# Fitting an antibody to the GTE10 bromodomain

How does an antibody grip a surface where greasy side chains sit among polar amides and exposed backbone? Burying a hydrophobic group is generally favorable, but a polar group stripped of water needs a new hydrogen-bond partner. This site on the bromodomain of the Arabidopsis thaliana transcription factor GTE10 poses both demands at once.

Target sequence: YTVASVMKECETLLNRLWSHKSGWPFRTPVDPVMLNIPDYFNVIKHPMDLGTIRSRLCKGEYSSPLDFAADVRLTFSNSIAYNPPGNQFHTMAQGISKYFESGWKSI

Starting antibody Fv: VH: QVQLVQSGAEVKKPGSSVKVSCKASGGTFSNYVIHWVRQAPGQGLEWIGRINPKFDLTNYNQKFKGRATITADKSTSTAYMELSSLRSEDTAVYYCARPDKDPLGLIAYWGQGTLVTVSS VL: QIQLTQSPSSLSASVGDRVTITCSASSSVSSIYWYQQKPGKAPKAWIYYTSNLQSGVPSRFSGSGSGTDYTLTISSLQPEDFATYYCQQSRGMLTTFGGGTKVEIK

Here is the predicted structure of the unmutated complex.
């Protein structure tokens, strides 16, 4: 039950999210110019992505596993909020979010 | 000097397919999305979909999912829109269109349009 | 998909009249774009980010709105303003156009 051992389990789960079939859209920060989505930052006030989360884990910037889980949930909830139902990224975010929550129960 | 030049008019029978091309010049092709928009005679503008050639990423109007296929060939700076299972209500002018860099997302450049007529 | 409803679908007005066109979104959007189209021509970009006029657009045109309700206004209608005007939005990489408003000069 050490914080260090739980954070190692978080790293393992993050690596599974990264490699998940629906993980690729979430690996880097959303780039509104490259994607031509001019309203992204009008809708999403707190951007997050798995790459940023990985960097924070590597640098020891999470003081609690709950803060890690909050950032993972934010990553997927941002996609669900920005992309309407029927959009492929909405569907992918829902699926990988369920995968995360299943793995999170074991932590 | 952005130009979007489309393929010529087509006459098609119901049940067939049409593939309209859009050759872009002026700027780096892969840096810009290409939209496809149609307009039936006397009707409004109807968005079909878009492609981001850099990522081969497509988004479609749900009305056209299953019938429309948008592709891009970066080597020829050409986007394509193919519409299958044609019906008489698909008779329209089909436009390709491209946004500007600034303002972002404004669809500033339009092709000349391609008339597709579906008749038996 | 977000639906855009334009009103009216057509109107007739005299030169010098103030004309207002509305665009209602089925759910909140960040901004609206406007296009002018004349018969036989491709649409022209007209207004971006709700209220900014594209280069070459006369100052008698203005745009406003927020949330679900947006307007395009022509303060003093001129003969060259005879056209159909379309609103547009692109939330979530899914673009929709309004049904258009045809403006006719009496």
């Amino acid at each position: 039950y050490t914080v260090a051992s739980v954070m190692k389990e978080c790293e393992t789960l993050l690596n599974r999210l990264w490699s998940h079939k629906s993980g690729w859209p979430f690996r880097t920060p959303v780039d509104p110019v490259m994607l031509n989505i001019p309203d992204y930052f009008n809708v999403i006030k707190h951007p997050m992505d798995l790459g940023t989360i990985r960097s924070r884990l590597c640098k020891g910037e999470y003081s609690s596993p709950l803060d890690f889980a909050a950032d993972v949930r934010l990553t997927f909830s941002n996609s669900i909020a920005y992309n309407p139902p029927g959009n492929q990224f909405h569907t992918m975010a829902q699926g990988i979010s369920k995968y995360f929550e299943s793995g999170w129960k074991s932590i | 000097q952005v130009q979007l030049v489309q393929s010529g008019a087509e006459v098609k029978k119901p049940g067939s397919s049409v593939k309209v091309s859009c050759k872009a010049s002026g700027g780096t092709f892969s840096n810009y999305v290409i939209h496809w928009v149609r307009q039936a005679p006397g009707q409004g503008l109807e968005w079909i979909g878009r492609i981001n050639p850099k990522f081969d990423l497509t988004n479609y109007n749900q009305k056209f999912k299953g019938r429309a296929t948008i592709t891009a060939d970066k080597s020829t700076s050409t986007a394509y829109m193919e519409l299958s299972s044609l019906r008489s209500e698909d008779t329209a002018v089909y436009y390709c269109a491209r946004p500007d860099k600034d303002p972002l997302g404004l669809i500033a450049y339009w092709g000349q349009g391609t008339l597709v007529t579906v008749s038996s | 998909q977000i639906q855009l409803t334009q009103s009216p679908s057509s109107l007739s007005a005299s030169v010098g009249d103030r004309v207002t066109i509305t665009c209602s979104a089925s759910s909140s959007v960040s901004s609206i774009y406007w296009y002018q189209q004349k018969p036989g021509k491709a649409p022209k970009a007209w207004i971006y980010y709700t209220s900014n006029l594209q280069s070459g657009v006369p100052s008698r045109f203005s745009g406003s709105g927020s949330g679900t309700d947006y307007t395009l206004t022509i303060s003093s209608l001129q003969p060259e303003d005879f056209a159909t005007y379309y609103c547009q939005q692109s939330r979530g990489m899914l673009t929709t156009f309004g049904g258009g408003t045809k403006v006719e000069i009496k």

Residues are numbered sequentially along each chain. Every structure and outcome here comes from computation, and none from measurement. Each step edits the parent, meaning the best design so far.

## Heavy-chain L57F/L104W

What happens when L57F/L104W turns two heavy-chain leucines aromatic? The predicted effect is strongly negative, and the parent stays. Heavy-chain Leu57 rests against target Phe89, and heavy-chain Leu104 against target Val33, Asn36 and Pro38. The variant cannot be placed reliably. Crowding is plausible, but neither ring can be singled out.

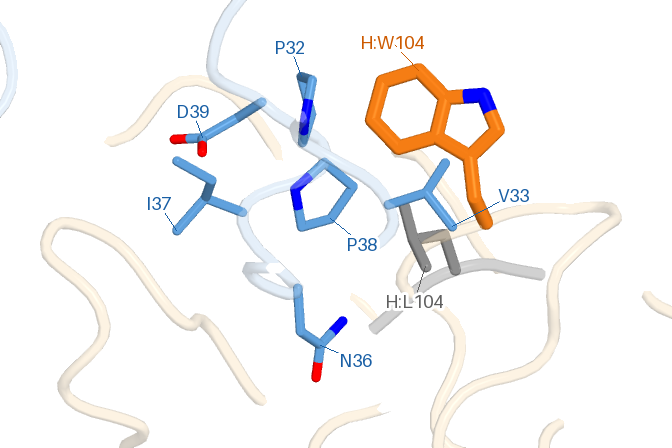
Heavy-chain L104W near target Val33, Asn36 and Pro38, with the old side chain gray, the new one orange and target residues blue. The close-ups each come from a single predicted structure, whose polar contacts are dashed; the text follows the consensus of the predictions, so the two can differ.

## Light-chain T50A

Does trimming a threonine with light-chain T50A matter? The predicted effect is essentially neutral, so the parent is retained. Neither side chain at this CDR-L2 position contacts the target consistently. Elsewhere, light-chain Met93 gains contact with target Leu35, while light-chain Arg91 loses target Val43.

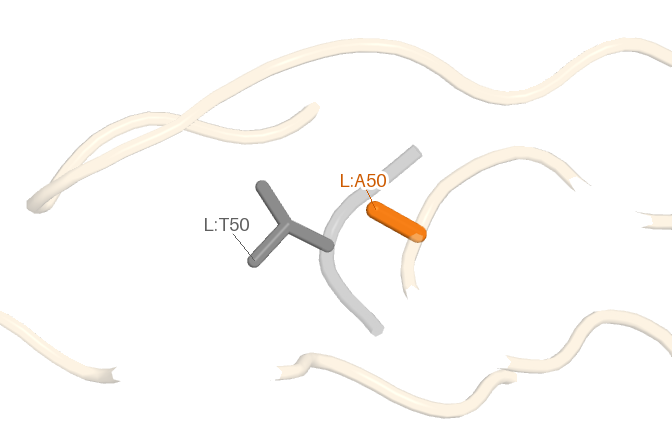
Light-chain T50A, with no target residue near enough to draw.

## Heavy-chain K54L and light-chain M93L

Can leucine replace two long, flexible side chains? K54L/M93L has a negative predicted effect and is dropped. Heavy-chain position 54 still meets target Met34, and light-chain position 93 still meets target Ile37 and Phe89. These unchanged contacts leave the decline unexplained.

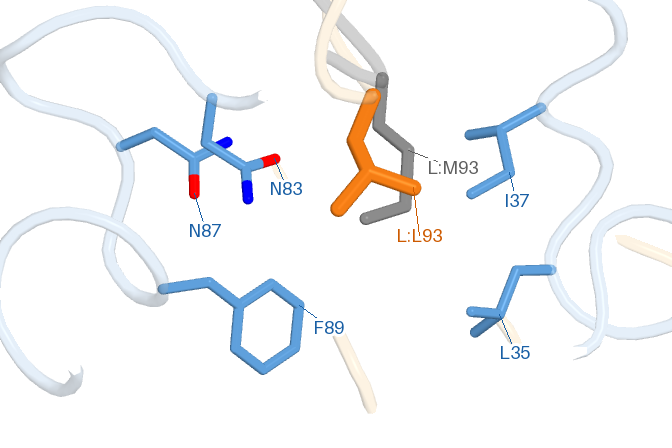
Light-chain M93L near target Leu35, Ile37 and Phe89.

## Light-chain Y33I

What follows when light-chain Y33I exchanges a CDR-L1 ring for a branched hydrocarbon? The predicted effect is strongly negative, and the parent stands. The tyrosine only grazes target Pro38, yet the variant has no dependable binding geometry. Perhaps the ring supports neighboring antibody loops, since its direct contact explains little.

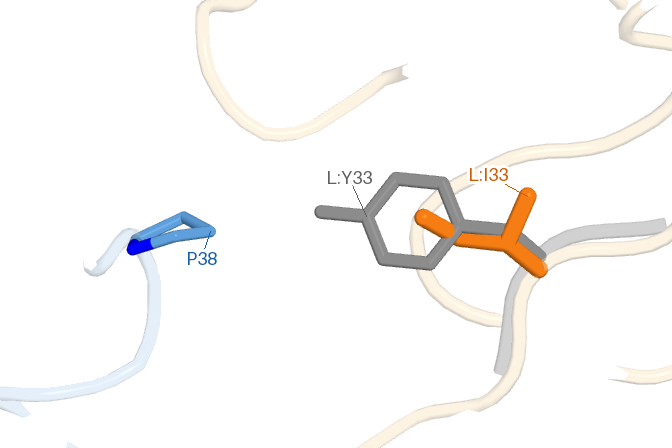
Light-chain Y33I overlaid on the parent's pose, beside target Pro38.

## Heavy-chain R50H/N52L

How does CDR-H2 respond to R50H/N52L? The pair is set aside, its predicted effect negative. In the parent, heavy-chain Arg50 hydrogen-bonds to the backbone of target Leu35 and Asn36, and heavy-chain Asn52 to that of target Met34. The variant's placement is uncertain. Histidine is shorter than arginine and leucine's side chain cannot hydrogen-bond, so either edit could disrupt this arrangement.

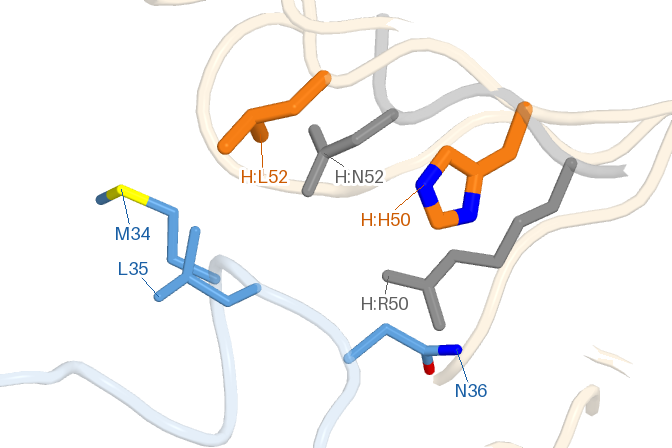
Heavy-chain R50H/N52L near target Met34, Leu35 and Asn36.

## Heavy-chain L104I and light-chain G92D

What if L104I/G92D moves a branch in CDR-H3 and adds a charge to CDR-L3? A large negative effect is predicted, leaving the parent in place. Heavy-chain Leu104 lies against target Val33, Asn36 and Pro38, while light-chain Gly92 bonds through its backbone to target Tyr82 and Asn87. With no trustworthy model of the variant complex, altered shape and a buried charge both remain possible causes.

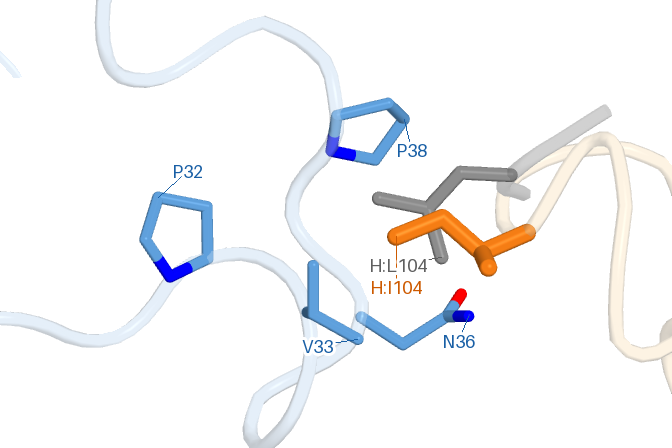
Heavy-chain L104I overlaid on the parent's pose, near target Val33, Asn36 and Pro38.

## Heavy-chain R50F/G105Y

How do the aromatic rings of R50F/G105Y fare? Their predicted effect is strongly negative, and neither is kept. Phenylalanine cannot reproduce the bonds from heavy-chain Arg50 to the target backbone. Tyrosine may also lack room where heavy-chain Gly105 skims target Asn36 and Pro38. Both ideas are inferences, because the variant finds no convincing position.

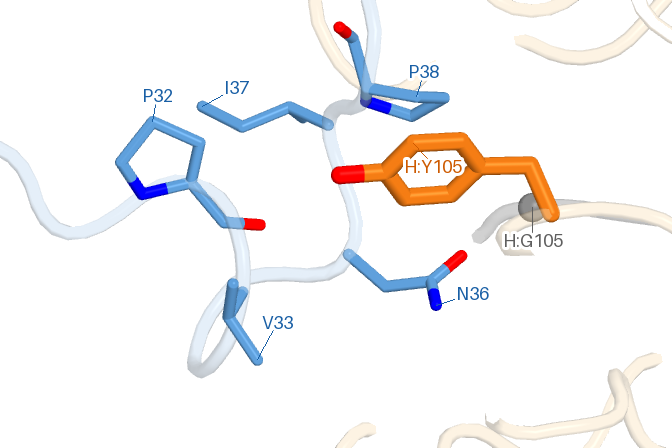
Heavy-chain G105Y overlaid on the parent's pose, near target Asn36, Ile37 and Pro38.

## Heavy-chain P99L/L104G

What comes of redistributing bulk within CDR-H3 through P99L/L104G? The predicted effect is sharply negative, so the parent continues. Heavy-chain Pro99 and Leu104 both touch target Asn36, but their replacements cannot be located with confidence. Lost packing or a looser loop could be responsible.

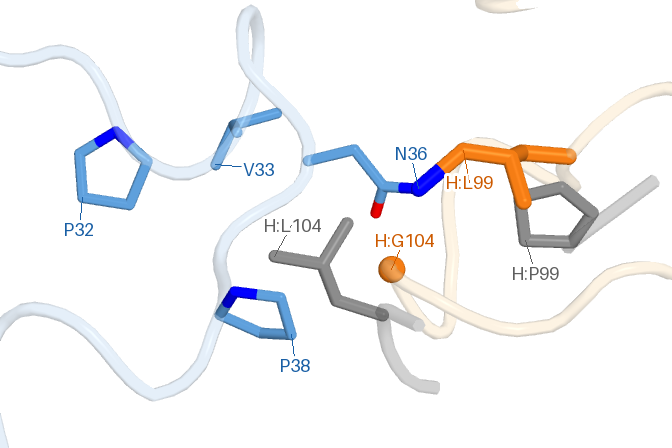
Heavy-chain P99L/L104G near target Val33, Asn36 and Pro38.

## Light-chain L94Y

What does light-chain L94Y do in CDR-L3? Its predicted effect is positive, and the variant becomes the parent. Leucine only brushes target Pro84 and Asn87, whereas tyrosine settles against both and hydrogen-bonds to the asparagine. A ring tipped with a hydroxyl seems suited to this partly polar loop.

Light-chain Met93 also gains contact with target Leu35. The improvement comes despite lost hydrogen bonds from light-chain Arg91 and Gly92 to target Ala81 and Asn87, respectively.

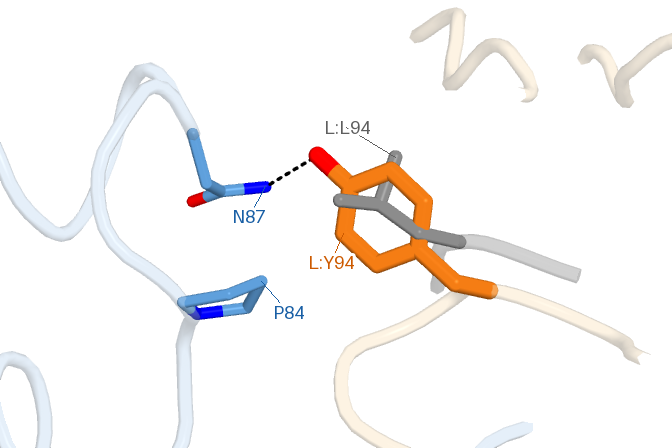
Light-chain L94Y beside target Pro84 and Asn87.

## Light-chain Y33S/Y94W

What if Y33S/Y94W shrinks one tyrosine and enlarges another? The predicted effect is strongly negative, and both tyrosines stay. Light-chain Ser33 gives up the faint contact with target Pro38. Light-chain Trp94 merely grazes target Asn87, losing the hydrogen bond and the packing against target Pro84. Heavy-chain Leu104 also loses target Asn36. Either edit could account for much of the decline.

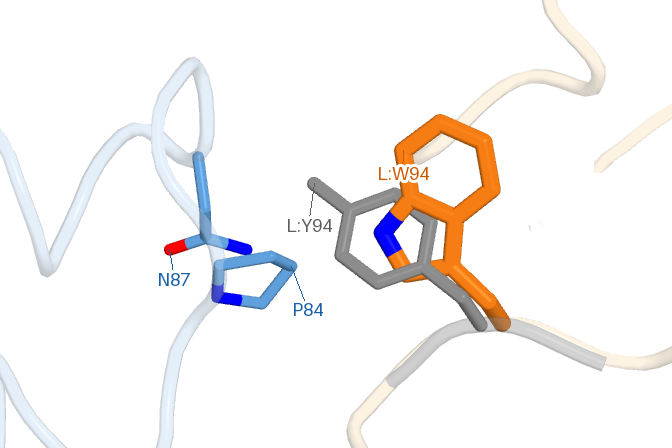
Light-chain Y94W beside target Pro84 and Asn87.

## Heavy-chain L104G

What does heavy-chain L104G do on its own? The predicted effect is negative, so leucine remains. Glycine makes a backbone hydrogen bond to target Asn36 but surrenders the packing against target Pro32, Val33, Asn36 and Pro38. Heavy-chain Pro99 loses its contact with that asparagine too. The new bond apparently cannot repay the lost surface.

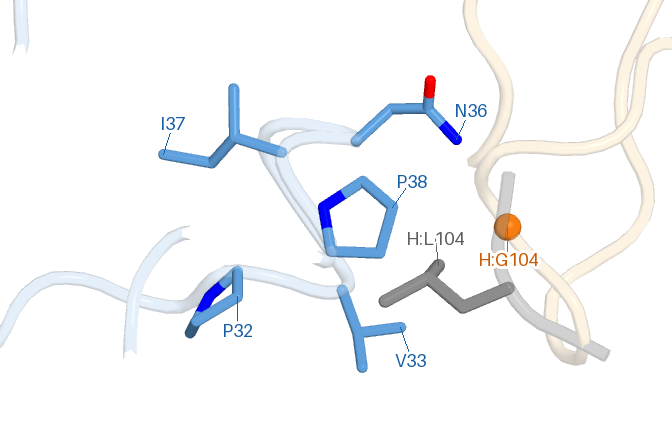
Heavy-chain L104G near target Pro32, Val33, Asn36 and Pro38.

## Heavy-chain L57N and light-chain Y94T

Do the small polar side chains of L57N/Y94T suit this site? Their joint predicted effect is negative, and the parent is unchanged. Heavy-chain Asn57 keeps the contact with target Phe89 and adds a hydrogen bond to target Gln88. Light-chain Thr94, however, scarcely reaches target Pro84 and loses target Asn87. Removing the tyrosine is the likelier cost, though this step does not isolate it.

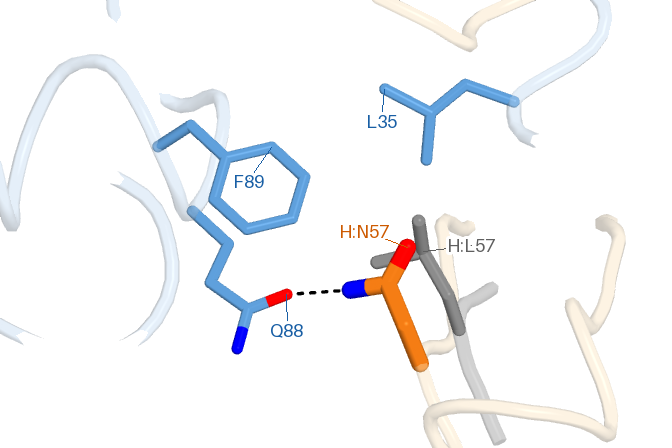
Heavy-chain L57N near target Leu35, Gln88 and Phe89.

## Heavy-chain P99G and light-chain M93G

What happens when P99G/M93G puts glycine into both CDR3 loops? A positive effect is predicted, and both edits join the parent. Heavy-chain Gly99 gives up the proline's contact with target Asn36. Light-chain Gly93 only skims target Ile37 and Tyr82, whereas methionine lies against target Leu35, Ile37 and Phe89. Light-chain Tyr94 also loses its packing against target Asn87.

In exchange, the backbones of heavy-chain Asp100 and Gly105 hydrogen-bond to target Asn36, and that of light-chain Gly92 to target Asp39. Added room or flexibility may let the loops approach their polar partners, although neither glycine can claim the credit alone.

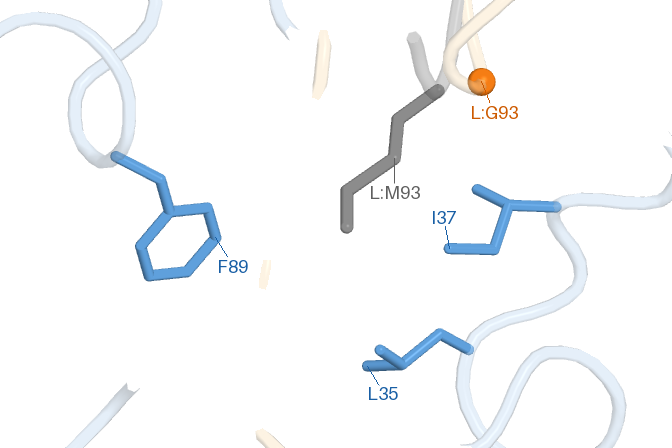
Light-chain M93G near target Leu35, Ile37 and Phe89.

## Heavy-chain N52D

Can an acid stand in for a similarly shaped amide? For heavy-chain N52D the predicted effect is negative, and asparagine is retained. The bond to the backbone of target Met34 disappears, and the antibody sits differently, with aspartate bonding to target Ser64 and touching target Leu66. The original site probably needs a hydrogen-bond donor, which a carboxylate lacks.

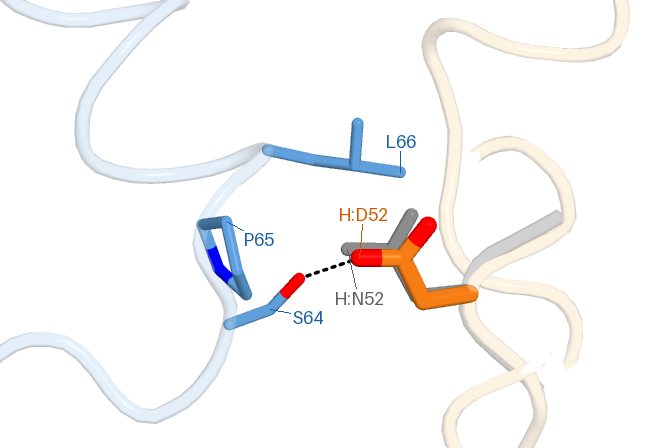
Heavy-chain N52D with the parent overlaid on the new pose, near target Ser64, Pro65 and Leu66.

## Heavy-chain G105L

What does a hydrophobic side chain contribute in heavy-chain G105L? The predicted effect is strongly negative, so glycine stays. Leucine contacts target Pro38, but the backbone bonds from heavy-chain positions 100 and 105 to target Asn36 vanish. Light-chain Ser30 and Arg91 also lose packing against target Asn42 and Asp39, respectively. Bulk here may push the loop away, which would also fit the earlier tyrosine variant.

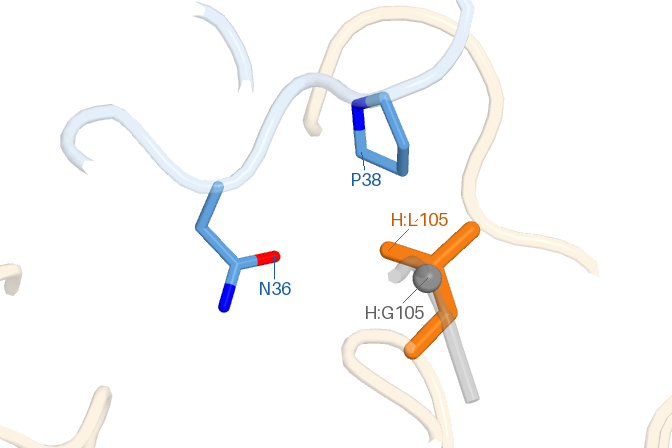
Heavy-chain G105L beside target Asn36 and Pro38.

## Heavy-chain D102S and light-chain G92S

How do the two serines of D102S/G92S fare? Their predicted effect is positive, and both are carried forward. Light-chain Ser92 keeps the backbone bond to target Asp39. Where glycine bonds to target Tyr82 through its own backbone, serine nestles against that residue and bonds to the tyrosine's backbone. Light-chain Ser30 and Arg91 lose packing against target Asn42 and Asp39.

Heavy-chain position 102 has no persistent target contact before or after. The light-chain edit offers the more visible explanation, but removing a charge could also matter.

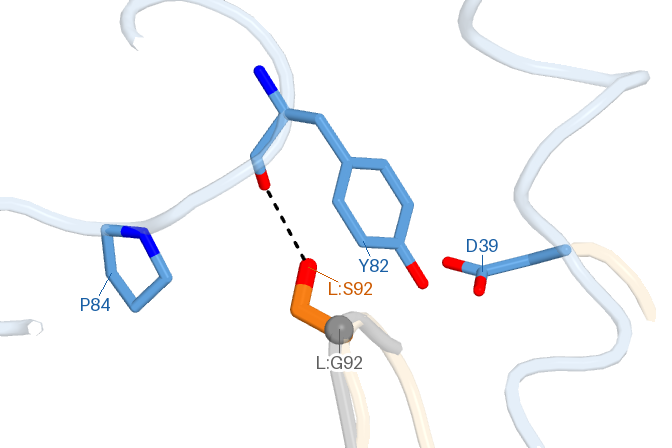
Light-chain G92S near target Asp39, Tyr82 and Pro84.

## The resulting design and what the target wants

The best design combines heavy-chain P99G/D102S with light-chain G92S/M93G/L94Y. Relative to the start, the predicted effect is strongly positive, and the interface is modelled with confidence.

Final sequences: VH: QVQLVQSGAEVKKPGSSVKVSCKASGGTFSNYVIHWVRQAPGQGLEWIGRINPKFDLTNYNQKFKGRATITADKSTSTAYMELSSLRSEDTAVYYCARGDKSPLGLIAYWGQGTLVTVSS VL: QIQLTQSPSSLSASVGDRVTITCSASSSVSSIYWYQQKPGKAPKAWIYYTSNLQSGVPSRFSGSGSGTDYTLTISSLQPEDFATYYCQQSRSGYTTFGGGTKVEIK

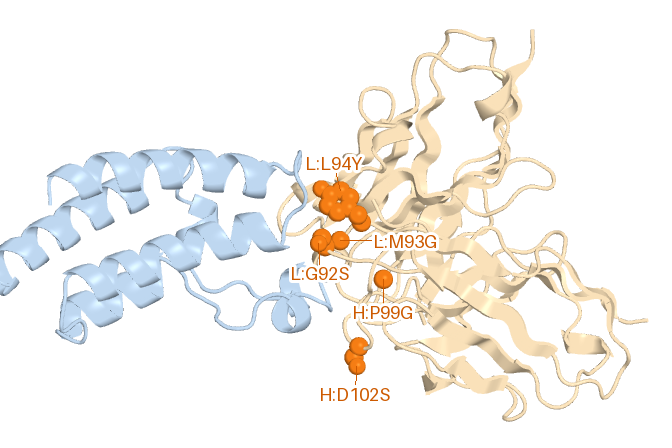
The final complex, with the target pale blue, the antibody pale orange and side chains that differ from the start as orange spheres.

Along target Val33 to Pro38, the predictions favor hydrogen bonds surrounded by hydrophobic packing. Heavy-chain Arg50 and Asn52 supply donors to the target backbone, while the backbones of heavy-chain Asp100 and Gly105 engage target Asn36. Heavy-chain Phe55 and Leu104 cover the nonpolar neighbors, and heavy-chain Leu57 reaches target Phe89 nearby.

On the light-chain side, they favor tyrosine at 94 against target Pro84 and Asn87, and keeping tyrosine at 33 despite its faint contact. A small polar serine at light-chain 92 and glycines at light-chain 93 and heavy-chain 99 are also favored, though only as members of paired edits.

The predictions argue against bulk at heavy-chain 105, an acid at heavy-chain 52 and stripping the leucine from heavy-chain 104. Above all, they favor leaving the loops room to make their backbone hydrogen bonds.